Substitutions in a minibinder against archaeal Spt5

Target, archaeal transcription elongation factor Spt5: MLFVYRVTAGQEKVVAEMLSRKIKKDKLAIFSIAVFEDLKGYMIAEALDEVAIRQAGMKIPYIKGVLAKTMAMPEIETLIESAKPAVLLITIGDIVELVSGPFKGEKAKVVRIDEGKEEVTVELTEVAVPIPVTVKANTIRVYQKVEDR

Starting minibinder, 73 residues: SLLDRIAERLGEDVYVEIIEEEPGYLKVDFIFDEKNRIEADIYGSPVLVVVRGRAFKETLRRLLIVLEEVLNQ

A model of the two together, with the target as the first chain:
């Protein structure tokens, strides 16, 4: 049966390592654990039943809970497909707002996208001379789509 | 052995490249085509699989099927 843990985003690998050690030590009926880097905040585990899943997750830091329903393979595939990297939602010409870093709160126009590095190059819109700044896609949010202008 | 079972189940249209192999640990690339590959770190019991890169529907489905078959034997 396939179960999904909810975990603190960014801690998936650490939680998986702690779970793996506990499962081995306590001989719990959990057979595999899968972490997908594109699926933040979730971790997939194959187990005999829900009891094994709850016992394994008990007192492990960063575990927020277990989804109430077991998932079939097609449902898991849909979950992973719907967790698109933020860079795929961004289009050249979009106006974005910087949500972290030294330019937090500033508006900028997207001039370049590097999907492989998940980076976006933007030009600040409120300066006399456009200065390009390359930032990670997860540090910006779309303020206005290019097609809405 | 584990790798041999995985490779046998994945079939002819996937290329498996071993990056590291140590007792209880296997680091492999499963290469389906130019844009569909999965990098996996496979640790022994229980099997922990860390998947890196973009997991496309077909490549994910094939990997999970093979892991389920291999682990349940």
């Amino acid at each position: 049966m396939l179960f999904v843990y909810r975990v603190t985003a960014g801690q998936e690998k650490v939680v998986a390592e702690m779970l793996s050690r506990k499962i081995k030590k306590d001989k719990l009926a959990i057979f595999s654990i899968a972490v997908f880097e594109d699926l933040k905040g979730y971790m997939i585990a194959e187990a005999l039943d829900e009891v094994a899943i709850r016992q394994a997750g008990m007192k492990i830091p960063y575990i927020k809970g277990v989804l109430a329903k077991t998932m079939a393979m097609p449902e898991i595939e849909t979950l992973i497909e719907s967790a698109k990297p933020a860079v795929l939602l961004i289009t050249i010409g979009d106006i974005v707002e910087l949500v972290s870093g030294p330019f937090k709160g500033e508006k900028a126009k997207v001039v370049r996208i590097d999907e492989g590095k998940e980076e976006v190059t933007v030009e600040l819109t409120e300066v006399a001379v456009p200065i390009p700044v390359t930032v990670k896609a997860n540090t910006i949010r779309v303020y206005q789509k290019v097609e809405d202008r | 052995s584990l790798l041999d079972r995985i490779a046998e189940r994945l079939g002819e249209d996937v290329y498996v490249e071993i990056i590291e192999e140590e007792p209880g640990y296997l680091k492999v690339d499963f290469i389906f085509d130019e844009k569909n590959r999965i990098e996996a770190d496979i640790y022994g019991s229980p099997v922990l699989v860390v998947v890196r890169g973009r997991a496309f529907k077909e490549t994910l489905r094939r990997l999970l099927i093979v892991l389920e078959e291999v682990l349940n034997q």

The site centred on an exposed strand edge of Spt5. The binder's fourth strand paired with it through backbone hydrogen bonds from V47, V49 and V51 to target F31, I33, V35 and E37. Binder P46 and L48 faced the target helix bearing A16, S20 and I23, while the binder's second helix lay against target F36, M73, E77 and I80. All structures and binding effects here were computed, not measured, and may be mistaken. Each round modified the best design so far, called the reference, and was compared with it.

In round 1, G53H reduced predicted binding. Binder G53 sat in a loop, just grazing target E37 and D38, and the variant could not be placed reliably. The loop may need glycine's small size or backbone freedom.

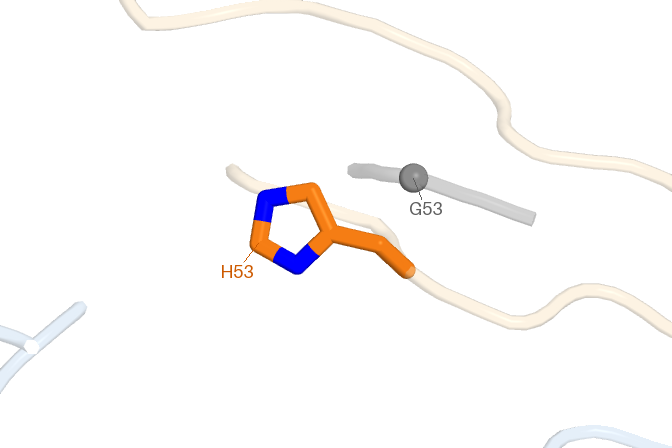
G53H is shown with no target residue near enough to draw; close-ups use gray for the old side chain, orange for the new and blue for target residues. Here and below, any dashes link polar atoms that lie close in one sampled model; only those that persist from model to model count as bonds in the text.

Round 2 tested L48D, and predicted affinity decreased. Leucine on the binder's pairing strand had rested against target A16 and I33. No dependable pose emerged for aspartate, whose charge probably suited this nonpolar patch poorly.

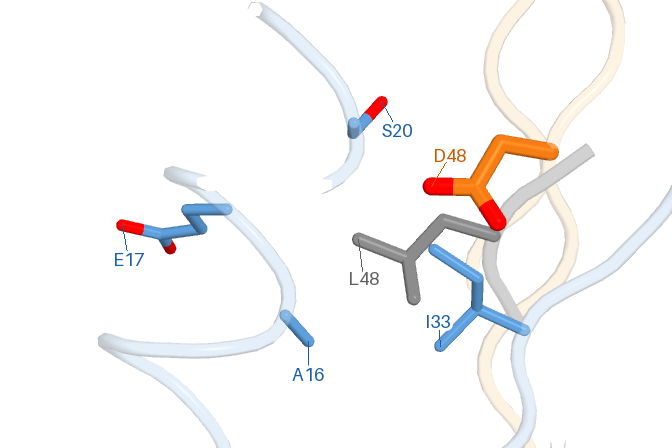
L48D is laid onto the reference pose, with target A16, E17, S20 and I33.

R52A, in round 3, came out behind in the prediction. On the same strand, arginine had formed a salt bridge with target E37, despite the nearby positive charge of target K13. Alanine offers neither that charge nor that reach, though the variant's uncertain placement left the cause open.

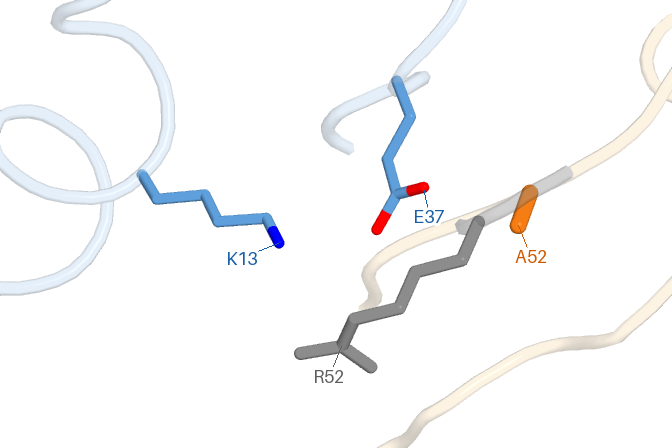
R52A is shown with target K13 and E37.

With L48M in round 4, predicted binding was essentially unchanged, and leucine stayed. Methionine touched target S20 and I23 instead of A16 and I33, while binder R52 lost both its salt bridge and its proximity to target K13. Position 48 appeared to tolerate another flexible hydrophobic residue.

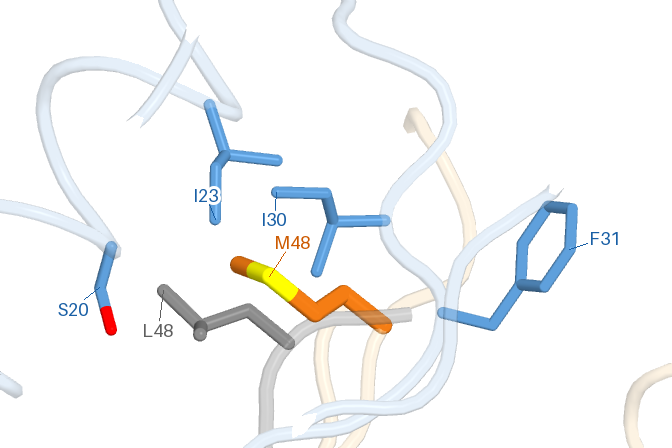
L48M is shown with target S20, I23, I30 and F31, the old binder laid onto the new pose.

In round 5, V51Q was predicted to impair binding. Valine had hydrogen-bonded through its backbone to target V35 and E37 and leaned on F36. The variant had no reliable pose; polar glutamine plausibly served both the strand and the aromatic contact less well.

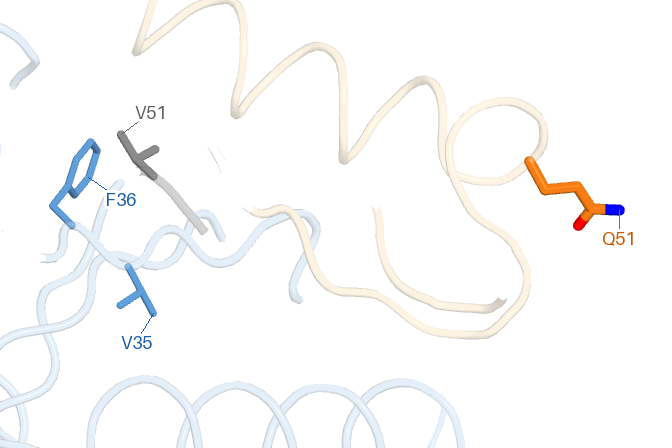
V51Q is laid onto the reference pose, with target V35 and F36.

Round 6 introduced P46Y, and predicted affinity increased greatly. Proline had contacted target S20, I23 and K24. Tyrosine hydrogen-bonded to S20 and spread across target I23, I30, F31, S32 and I33, apparently filling the space between helix and strand. Binder G53 also gained a backbone hydrogen bond to target E37, and binder V47 and T59 met target S32 and F36, respectively. This variant became the reference.

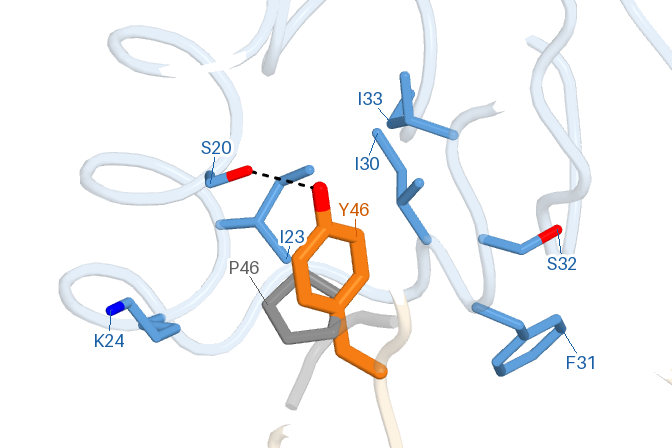
P46Y is shown with target S20, I23, K24 and I30 through I33.

Y43D, in round 7, reduced predicted binding and was dropped. Tyrosine on the binder's third strand had lain against target K24. Aspartate kept that contact and added a salt bridge, while binder Y46 lost touch with target I30. The charge pair may have been worth less than an aromatic ring against the lysine's hydrocarbon stem.

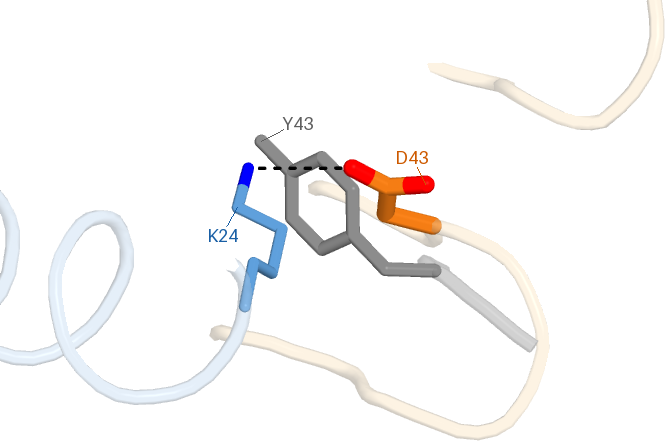
Y43D is shown with target K24.

In round 8, L71R improved predicted binding and was carried forward. From the binder's second helix, arginine preserved leucine's contact with target F31 and formed a salt bridge with target E46, suggesting that it added charge pairing without sacrificing packing. Other shifts included a new backbone hydrogen bond from binder A55 to target D38.

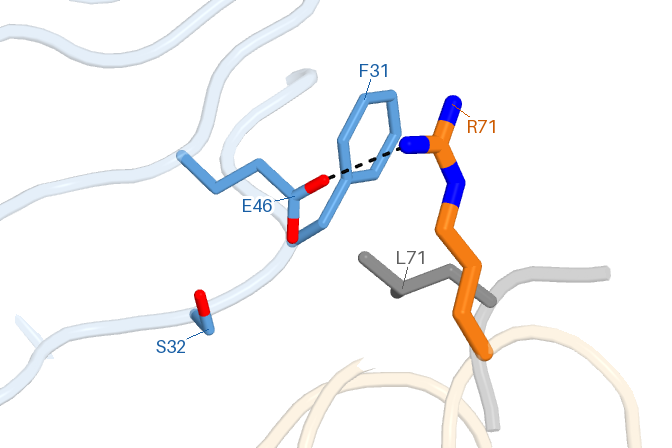
L71R is shown with target F31, S32 and E46.

Round 9 tested Y46N, which came out far behind in the prediction. Asparagine lost the hydrogen bond to target S20 and only brushed I23, I30 and F31. The binder loop's hydrogen bonds to target E37 and D38 also disappeared. Like proline, asparagine seemed too small to cover this surface.

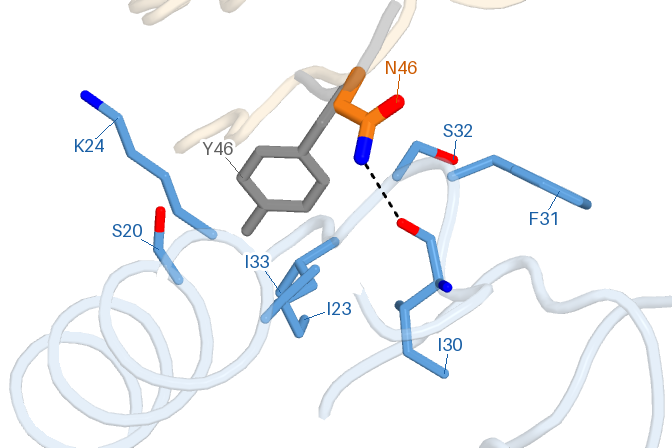
Y46N is shown with target S20, I23, K24 and I30 through I33.

L60M left predicted binding about the same in round 10 and was not retained. Leucine on the second helix had contacted target F36, M73, E77 and I80. Methionine kept all but I80, consistent with its similar size and hydrophobicity.

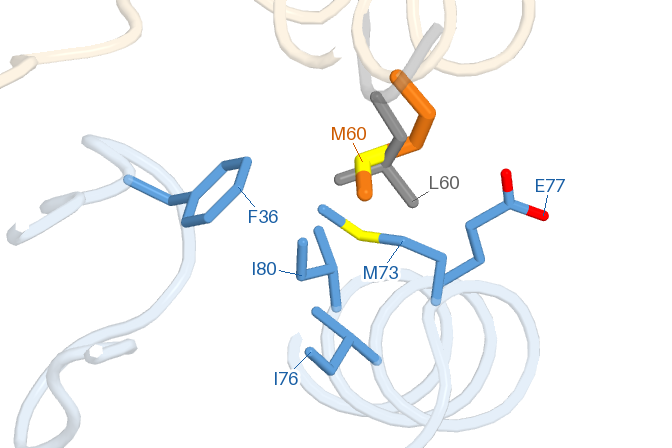
L60M is shown with target F36, M73, I76, E77 and I80.

Round 11 combined F56D, L64Y and L67M; predicted affinity increased, and all three entered the reference. Binder loop residue 56 remained peripheral, skimming target I80 instead of E81 and K84. On the second helix, Y64 kept leucine's contact with target M73, and M67 reached target E46 as well as S32. These modest changes did not clearly explain the gain, and no substitution could be credited alone.

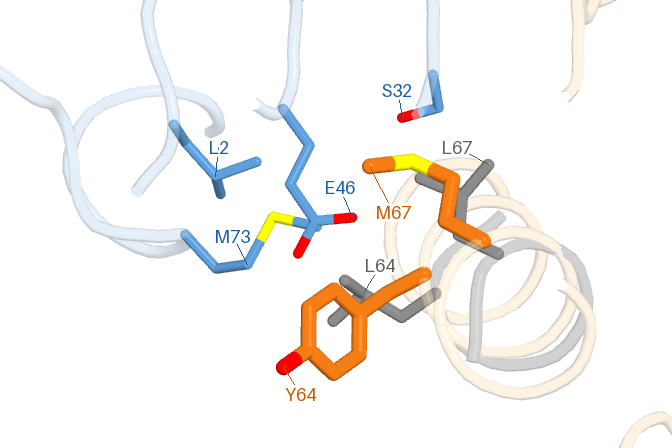
L67M and L64Y are shown with target L2, S32, E46 and M73.

In round 12, L60K sharply reduced predicted binding. Lysine made a salt bridge with target E77 and still touched M73, but gave up leucine's contacts with target F36, I76 and I80. The new charge pair apparently could not replace packing in this largely hydrophobic pocket.

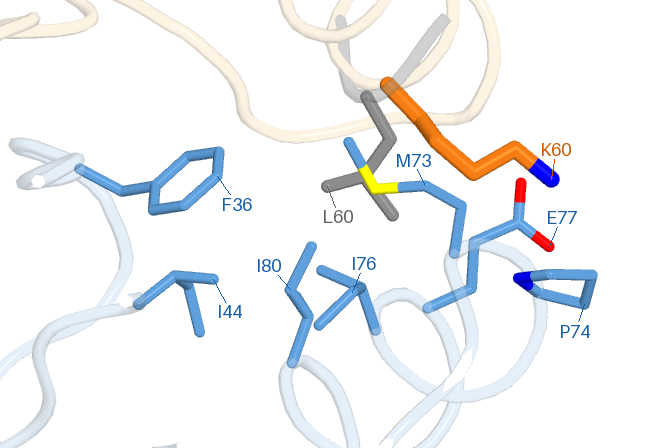
L60K is shown with target residues including F36, M73, I76, E77 and I80.

R52K, in round 13, finished about level in the prediction, so arginine stayed. Lysine lay against target E37 without the salt bridge, but also avoided the like charge of target K13. These effects may have cancelled, with lysine keeping a reach that alanine lacked.

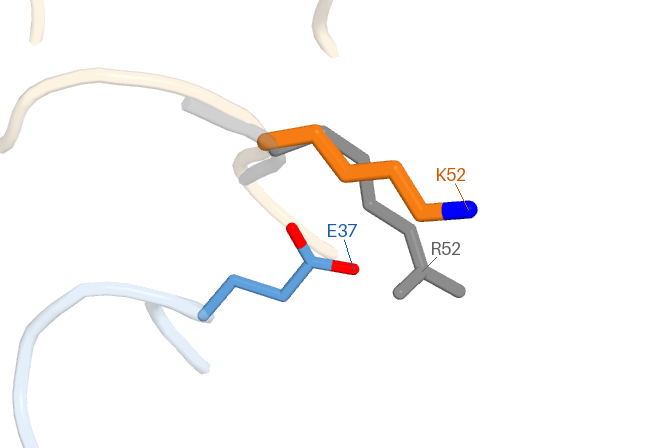
R52K is shown with target E37.

With L60F in round 14, predicted affinity decreased. Phenylalanine retained most of leucine's partners, exchanging target E77 for A34. However, binder V47 lost contact with target S32, and binder A55 lost its hydrogen bond and packing with target D38. The bulky ring may have shifted the binder's seating.

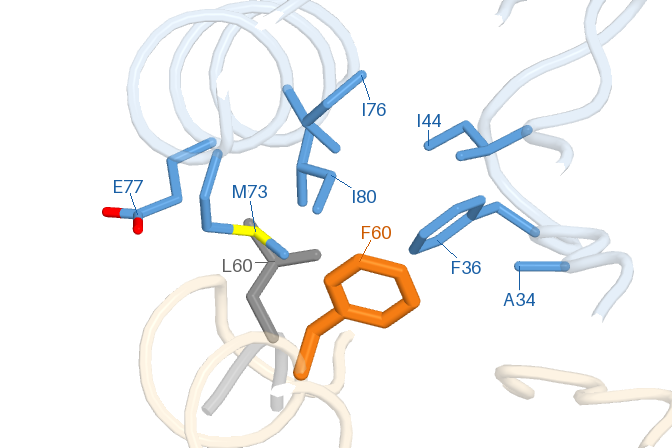
L60F is shown with target A34, F36, I44, M73, I76, E77 and I80.

Round 15 combined L48P, L63A and R71L, which together were predicted to impair binding severely. In the reference, binder L48 contacted target I33, binder L63 met target A34 and F36, and binder R71 paired with target E46. The variant could not be positioned with confidence. Proline can disrupt a strand and leucine cannot form a salt bridge, but this round did not separate the effects.

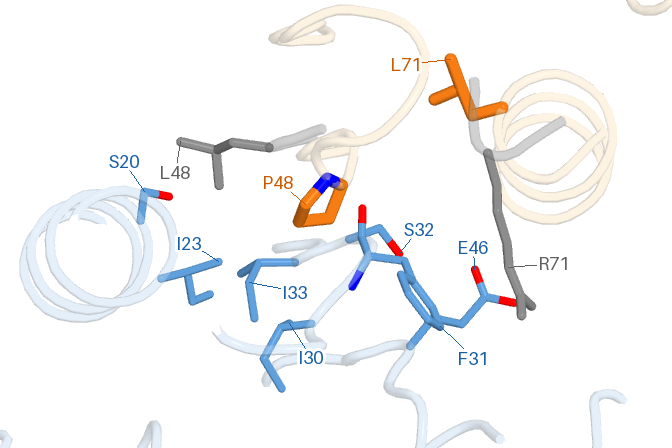
L48P and R71L are laid onto the reference pose, with target S20, I23, I30 through I33 and E46.

In round 16, L63A alone came out ahead in the prediction and was kept. Alanine on the second helix lost contact with target A34 and scarcely reached F36, and binder A55 lost its hydrogen bond to target D38. Meanwhile, binder Y64 gained contact with target L2. The smaller residue may have let the helix settle differently, although the contacts alone did not establish why this helped. The preceding loss therefore probably involved L48P, R71L or both.

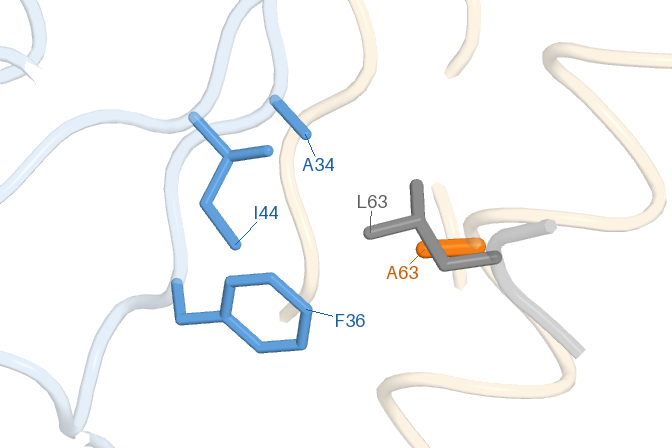
L63A is shown with target A34, F36 and I44.

This variant was the best overall, with predicted binding far better than that of the starting design. It carried P46Y, F56D, L63A, L64Y, L67M and L71R.

Final sequence: SLLDRIAERLGEDVYVEIIEEEPGYLKVDFIFDEKNRIEADIYGSYVLVVVRGRADKETLRRAYIVMEEVRNQ

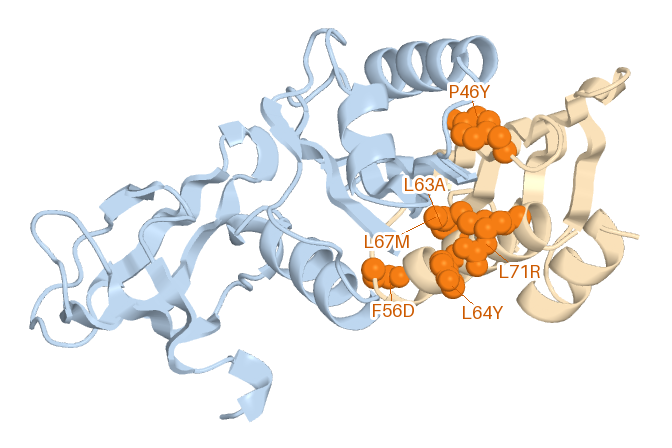
The final complex is shown with the target pale blue, the binder pale orange and side chains that differ from the start as orange spheres.

Against Spt5, the predictions favored a binder strand that paired with the target's edge through V47, V49 and V51, supported by packing on either side. Binder position 46 did best with tyrosine, which joined broad contact around target I23 and I33 to a hydrogen bond with S20. Binder positions 48 and 60 suited leucine or methionine, and position 52 a long, positive side chain near target E37. Along the binder's second helix, the predictions preferred small alanine at 63 and arginine at 71, the latter spanning target F31 and E46. Binder D56, Y64 and M67 were supported only as a group.

The predictions disfavored a small residue at binder position 46, aspartate at 48, glutamine at 51, alanine at 52, histidine in place of G53 and an aromatic ring at 60, while proline at 48 remained suspect. They also weighed against trading a hydrophobic or aromatic side chain for a salt bridge at 43 or 60; the charge pair they favored, at 71, came with the existing packing preserved.